Biochemist: How does a nanobody hold on to a patch of isoleucines and leucines bordered by lysines and glutamates, covering the hydrocarbon while accommodating the charges? That is the problem at this site on 2-amino-4-hydroxy-6-hydroxymethyldihydropteridine pyrophosphokinase from Dysgonomonas.

The target is: MNKILLSIGTNENREASLVLCHQLLNNLFEEIHYSETSITKPYGVKYHNDFLNQLAIAYTEQDKEDIHAALKELEKKMGRKASDKESGIVVIDIDIVIWNQEIIKATDIERTYIKDLLPTLDIQLLS

The starting nanobody is: QVQLQESGGGLVQAGGSLRLSCAASGITSNNYVMAWYRQTPGKQRERIAIIDSSGKTDYVDSVKGRFTISRDDAKNTMYLQMNSLIPEDTAVYYCNLYRAQNFLLSEFWGRGTQVTVSS

Modelled complex:
Amino acid sequence: MNKILLSIGTNENREASLVLCHQLLNNLFEEIHYSETSITKPYGVKYHNDFLNQLAIAYTEQDKEDIHAALKELEKKMGRKASDKESGIVVIDIDIVIWNQEIIKATDIERTYIKDLLPTLDIQLLS
Amino acid sequence: QVQLQESGGGLVQAGGSLRLSCAASGITSNNYVMAWYRQTPGKQRERIAIIDSSGKTDYVDSVKGRFTISRDDAKNTMYLQMNSLIPEDTAVYYCNLYRAQNFLLSEFWGRGTQVTVSS
Repeated sequence: MNKILLSIGTNENREASLVLCHQLLNNLFEEIHYSETSITKPYGVKYHNDFLNQLAIAYTEQDKEDIHAALKELEKKMGRKASDKESGIVVIDIDIVIWNQEIIKATDIERTYIKDLLPTLDIQLLS
Repeated sequence: QVQLQESGGGLVQAGGSLRLSCAASGITSNNYVMAWYRQTPGKQRERIAIIDSSGKTDYVDSVKGRFTISRDDAKNTMYLQMNSLIPEDTAVYYCNLYRAQNFLLSEFWGRGTQVTVSS
């Protein structure tokens, strides 16, 4: 059983995007638990809208490469397009931040919203 | 207790080079992320380079091509090679380490080392 920390972000139709994202993630993972949400100002100069952020702890028997591919397909199903990057639109962005004890997205781990949202997950899930 | 000690700072003329080191003690595995930050008076600390446990790196644009971060896991030591230094690089440089144990994030900082680039 693999334990995963996911980072979820959206700056387009944020609340509706998050609801749809949960439906798809709940079908993907055998067990998943969500943090509270937070709103942060965009990182970088090309993003115009504030982000709605959330963390999740998920469990799976699948390997990292299969989960990465499934998350990419989920983003496509939600309407993420390659051109969105140039427009500053993020319909949905789902990153694997930690896989078991390995930090996968080092640049994300230091972000303030991760530090703020981790404590809003059940403490037993963090152990 | 994890402790970080920077070394290698000092005074250097513009165009010169310095190599910073950060030795980590109290570490039992190599599954951590290290970074260099710098801070000028009156400004927030800025992360300028980061290196993960697999050796993958990232840099801010202002140092790309001039600075190189690396790590030696046998010594639990991170390095910053700083070339083509300019006066705008003058700052206190801080070593930073993140570790995730059971998703508990621990962050550690060094005391900092001064780098001064004269024109």

Structural biologist: All the structures and binding changes here are computed predictions, not observations. Numbering runs sequentially along each chain, with no antibody scheme. Initially, the binder's CDR3 lays A100, F103 and L105 around target I98, while its Y98 and E107 reach target K115. Binder V33, I50 and D58 cover the region around target A106 and T107, and framework residues Y37 and R47 engage target E110.

Biochemist: What comes of I to R at position 50 with A to M at position 100?

Structural biologist: A predicted loss. Binder I50 rests on target A106 and T107, and binder A100 on target I98 and I103. The variant cannot be placed reliably. Either longer side chain might crowd its site, but their effects are not separated.

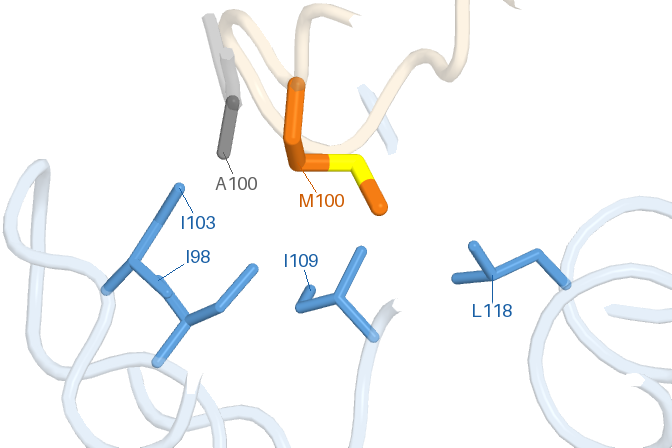
A to M at binder position 100, with the old side chain gray, the new one orange, and target I98, I103, I109 and L118 blue. Here and below, any dashes link polar atoms that lie close in one sampled model; a bond that most other predictions lack is treated as absent in the text.

Biochemist: And S to R at position 54 with F to I at position 103?

Structural biologist: That is predicted to bind better and becomes the incumbent, the design carried forward. In CDR2, S54 has no lasting partner, whereas R54 forms a salt bridge with target E102, albeit near target K64. Binder I103 keeps phenylalanine's contacts with target K3, I4, L5, I57 and I98, but loses L126. Binder N102 gains a hydrogen bond to the target S127 backbone, and binder L105 reaches target I103. Either substitution could be responsible.

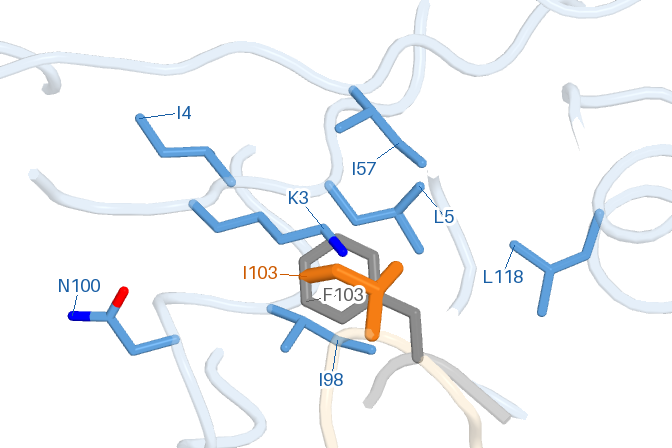
F to I at binder position 103, among target K3, I4, L5, I57 and I98.

Biochemist: What about A to V at position 100?

Structural biologist: The calculation disfavors it. Alanine sits against target I98 and I103, and valine yields no dependable structure to explain the loss. Extra hydrocarbon alone apparently does not help.

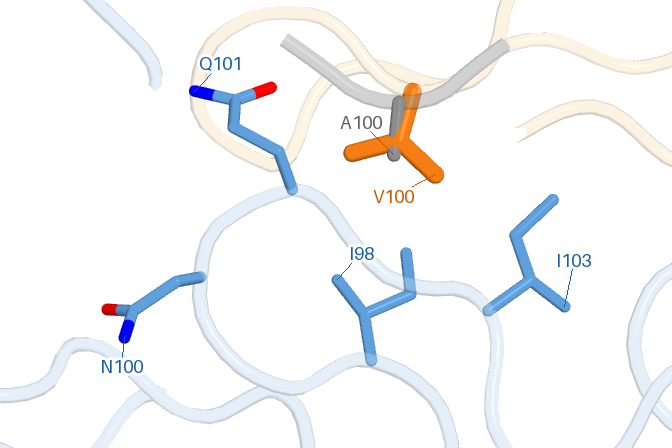
A to V at binder position 100, beside target I98, Q101 and I103.

Biochemist: And A to T at position 100?

Structural biologist: A predicted gain, so threonine stays. It retains alanine's contacts and adds target Q101. Binder N102 and I103 now touch target L126, although the latter lets go of target I4. Since threonine and valine are similar in shape, I infer that the hydroxyl suits this polar border.

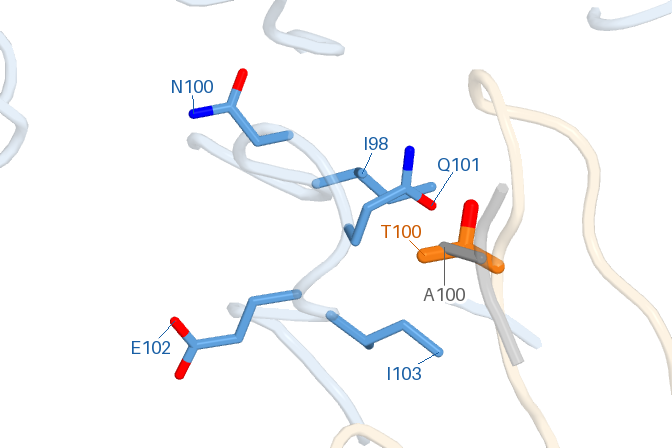
A to T at binder position 100, near target I98, Q101 and I103.

Biochemist: How does T to S at position 100 fare with I to L at position 103?

Structural biologist: The pair is predicted to bind worse. Serine loses target Q101, while both the leucine and binder N102 are out of contact with target L126. The missing methyl or the altered branching could be loosening the fit.

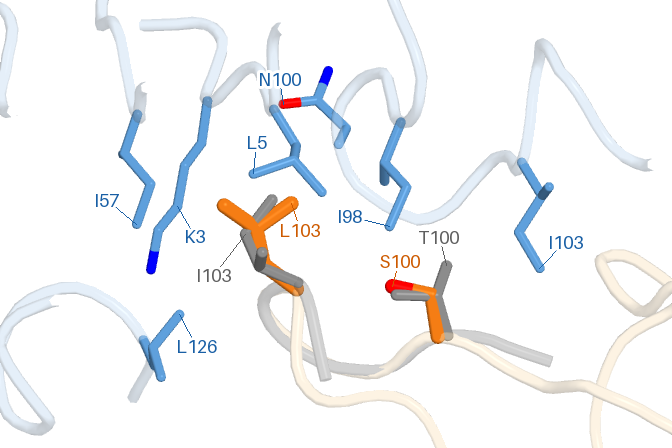
T to S at binder position 100 and I to L at position 103, with target L5, I98, I103 and L126.

Biochemist: What does N to D at position 102 do?

Structural biologist: It is predicted to destabilize the complex greatly. This CDR3 asparagine hydrogen-bonds to target K3 and the backbone of target L126 and S127. Aspartate gives no trustworthy arrangement. Its side chain cannot donate hydrogen bonds, and its charge may be unwelcome near the target's C terminus.

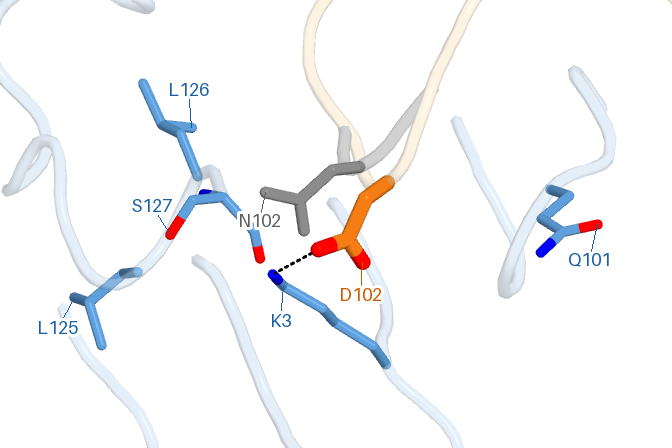
N to D at binder position 102, alongside target K3, L126 and S127.

Biochemist: Suppose we take Y to F at position 98 and L to Q at position 105?

Structural biologist: A large predicted loss, with the binder's placement uncertain. Binder Y98 lies on target I109 and E110 and hydrogen-bonds to K115; binder L105 meets target I98, I103 and L118. Putting an amide among those hydrocarbons is plausibly costly, but the tyrosine hydroxyl disappears at the same time.

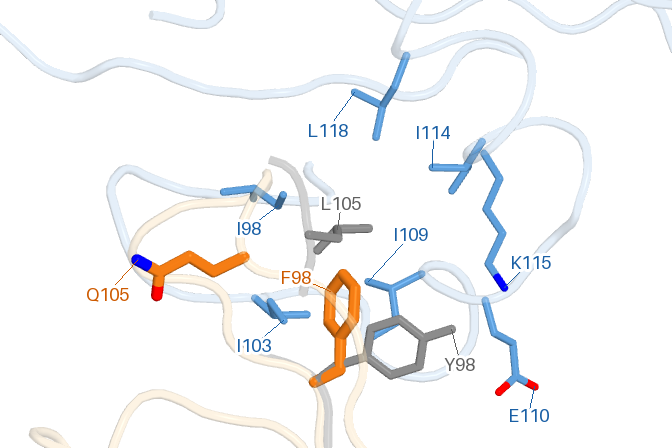
Y to F at binder position 98 and L to Q at position 105, overlaid on the earlier pose with target I98, I109, K115 and L118.

Biochemist: And R to D at position 54?

Structural biologist: Predicted binding is worse. The salt bridge to target E102 gives way to neighboring negative charges, which presumably repel. Binder N102 also loses target L126, and binder L105 loses target I103.

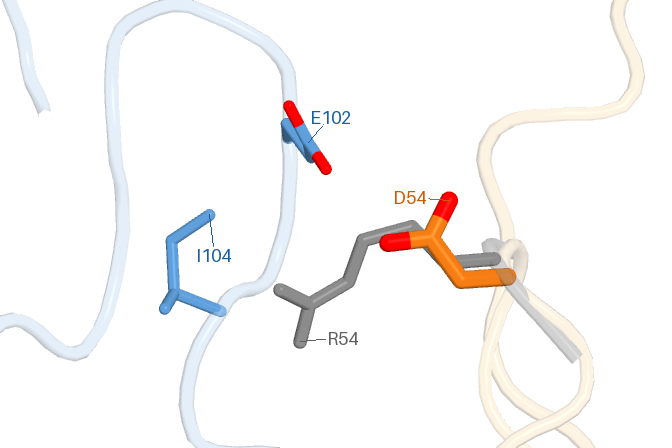
R to D at binder position 54, near target E102 and I104.

Biochemist: What happens with L to I at position 104?

Structural biologist: The prediction is essentially unchanged, so the incumbent stands. Both isomers touch target L126 from CDR3, and binder N102 loses its packing there without evident cost.

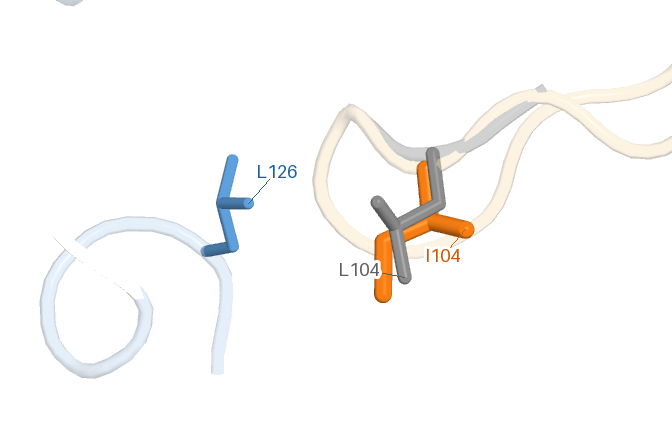
L to I at binder position 104, beside target L126.

Biochemist: And L to R at position 105?

Structural biologist: It is strongly disfavored by the calculation. Leucine nestles among target I98, I103 and L118, whereas arginine leaves the complex without a reliable model. Burying a charge in that nonpolar hollow is the likely penalty.

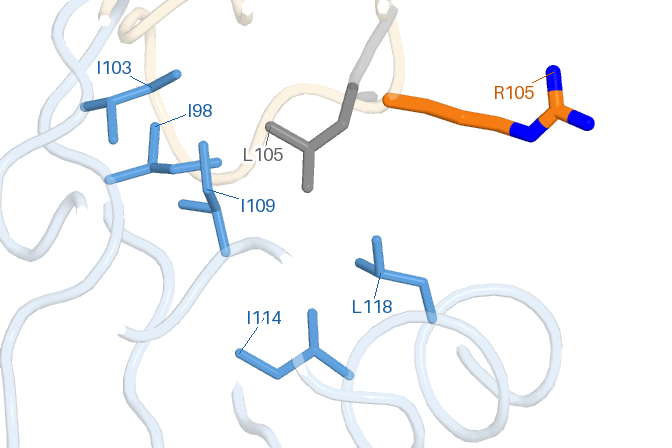
L to R at binder position 105, superimposed on the earlier pose amid target I98, I103, I109 and L118.

Biochemist: How about L to Q at position 104?

Structural biologist: This is predicted to stabilize the complex and joins the incumbent. Leucine lies against target L126, glutamine only grazes it, and binder N102 loses its packing there too. The contacts do not explain the gain.

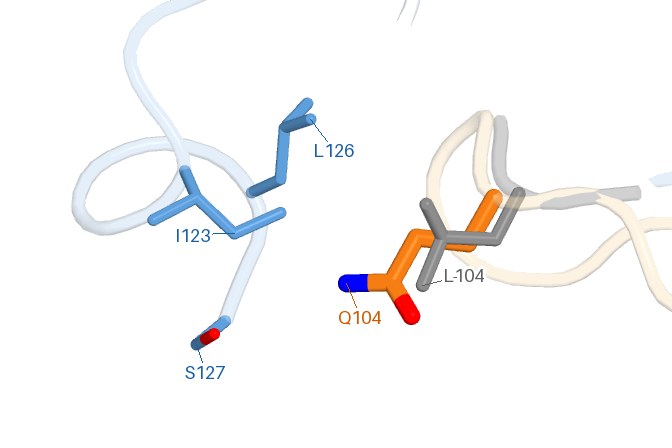
L to Q at binder position 104, with target I123, L126 and S127.

Biochemist: What of Y to S at position 98 with N to Y at position 102?

Structural biologist: That variant is predicted to bind far worse, and its geometry is unresolved. Serine is probably too short to replace tyrosine against target I109, E110 and K115. Binder N102 only brushes target K3, Q101 and L126 in the incumbent, but a ring might not fit there. Neither substitution can be singled out.

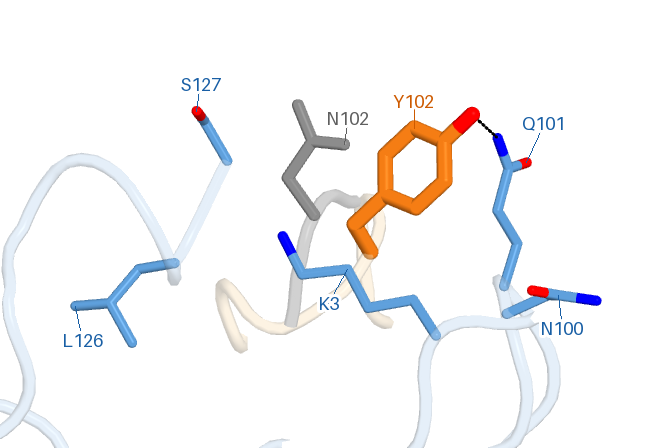
N to Y at binder position 102, near target K3, Q101, L126 and S127.

Biochemist: And R to K at position 54?

Structural biologist: The calculation finds little difference, and arginine stays. Lysine makes only glancing contact with target E102, where arginine forms a salt bridge while lying near target K64. Given the aspartate result, the charge may matter more than the exact pairing.

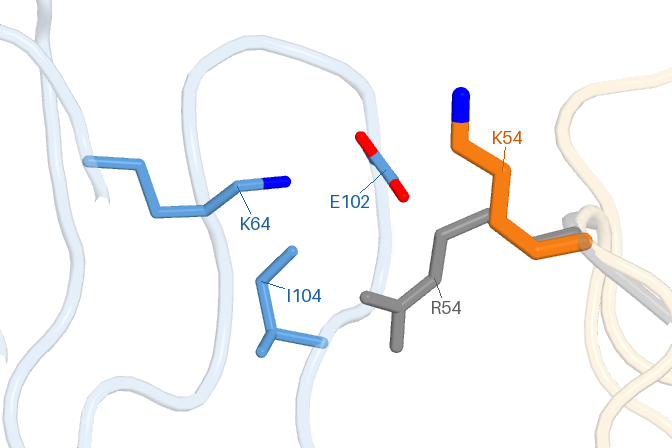
R to K at binder position 54, with target K64, E102 and I104.

Biochemist: What follows from V to T at position 33?

Structural biologist: A predicted loss. This CDR1 valine touches target I103 and A106, while threonine keeps only A106. Exchanging a methyl for a hydroxyl seems to sacrifice useful nonpolar contact.

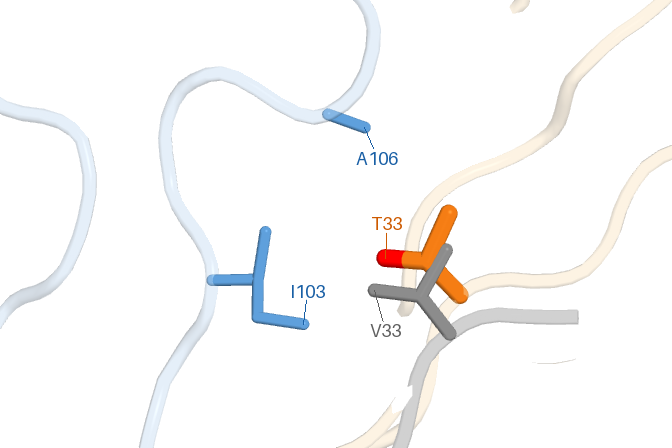
V to T at binder position 33, beside target I103 and A106.

Biochemist: And Y to W at position 98?

Structural biologist: Tryptophan is favored by the calculation and is kept. It still rests on target I109 and E110 but lacks the hydrogen bond to target K115, and binder N102 settles back against target L126. The broader ring may cover the surface well enough to outweigh that bond.

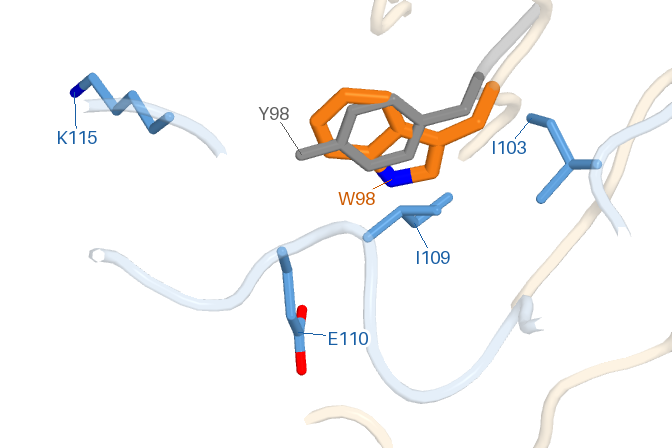
Y to W at binder position 98, among target I109, E110 and K115.

Biochemist: What about Y to F at position 32?

Structural biologist: It is about neutral in the prediction, so tyrosine remains. Neither ring makes persistent contact from this CDR1 position. Binder R54 gains a hydrogen bond to the target I104 backbone, with no clear benefit.

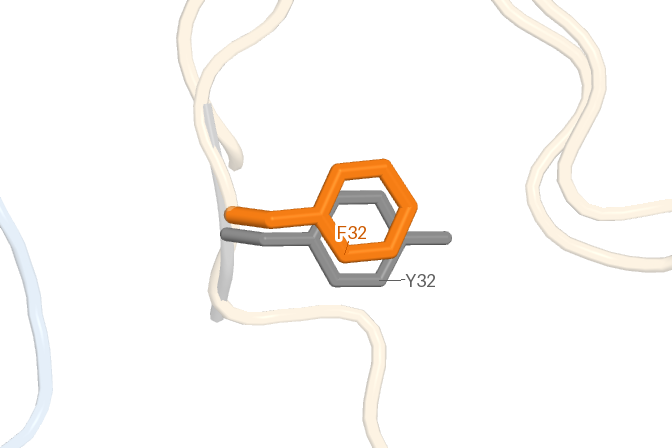
Y to F at binder position 32, with no target residue near enough to draw.

Biochemist: And D to I at position 52 with Q to L at position 104?

Structural biologist: Together they bring a large predicted loss. In CDR2, D52 skims target I104 and A106, while binder Q104 now leans on target L126. The variant has no credible placement. Earlier designs accommodate leucine at 104, which casts suspicion on the isoleucine, but that substitution is never examined alone.

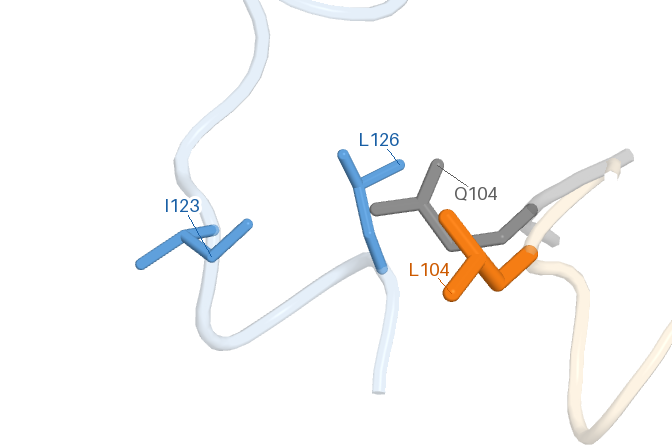
Q to L at binder position 104, near target I123 and L126.

Biochemist: Which design comes out best overall?

Structural biologist: The one carrying R54, W98, T100, I103 and Q104. It is predicted to bind far better than the start, with moderate confidence in the modelled interface.

Its sequence is: QVQLQESGGGLVQAGGSLRLSCAASGITSNNYVMAWYRQTPGKQRERIAIIDSRGKTDYVDSVKGRFTISRDDAKNTMYLQMNSLIPEDTAVYYCNLWRTQNIQLSEFWGRGTQVTVSS

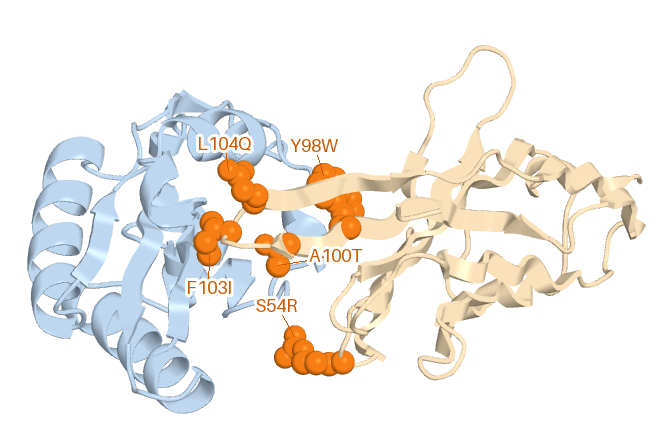
The final complex, with the target pale blue, the binder pale orange, and side chains that differ from the start as orange spheres.

Biochemist: So what does this target want from a binder?

Structural biologist: The predictions favor a nonpolar CDR3 core: binder I103 against target L5, I57 and I98, binder L105 against target I98, I103 and I109, and a broad aromatic at 98 over target I109 and E110. Valine at 33 extends that surface.

At the border, they favor threonine at 100, asparagine at 102 by the target's terminal backbone, glutamine at 104 for unclear reasons, and a positive side chain at 54 facing target E102. Binder Y37 and R47 still engage target E110, though neither is varied.

They argue against aspartate at 54 or 102, arginine at 105, valine at 100 and threonine at 33. The same choice between methyl and hydroxyl goes opposite ways at 33 and 100, so polarity appears best matched to each position's immediate neighbors.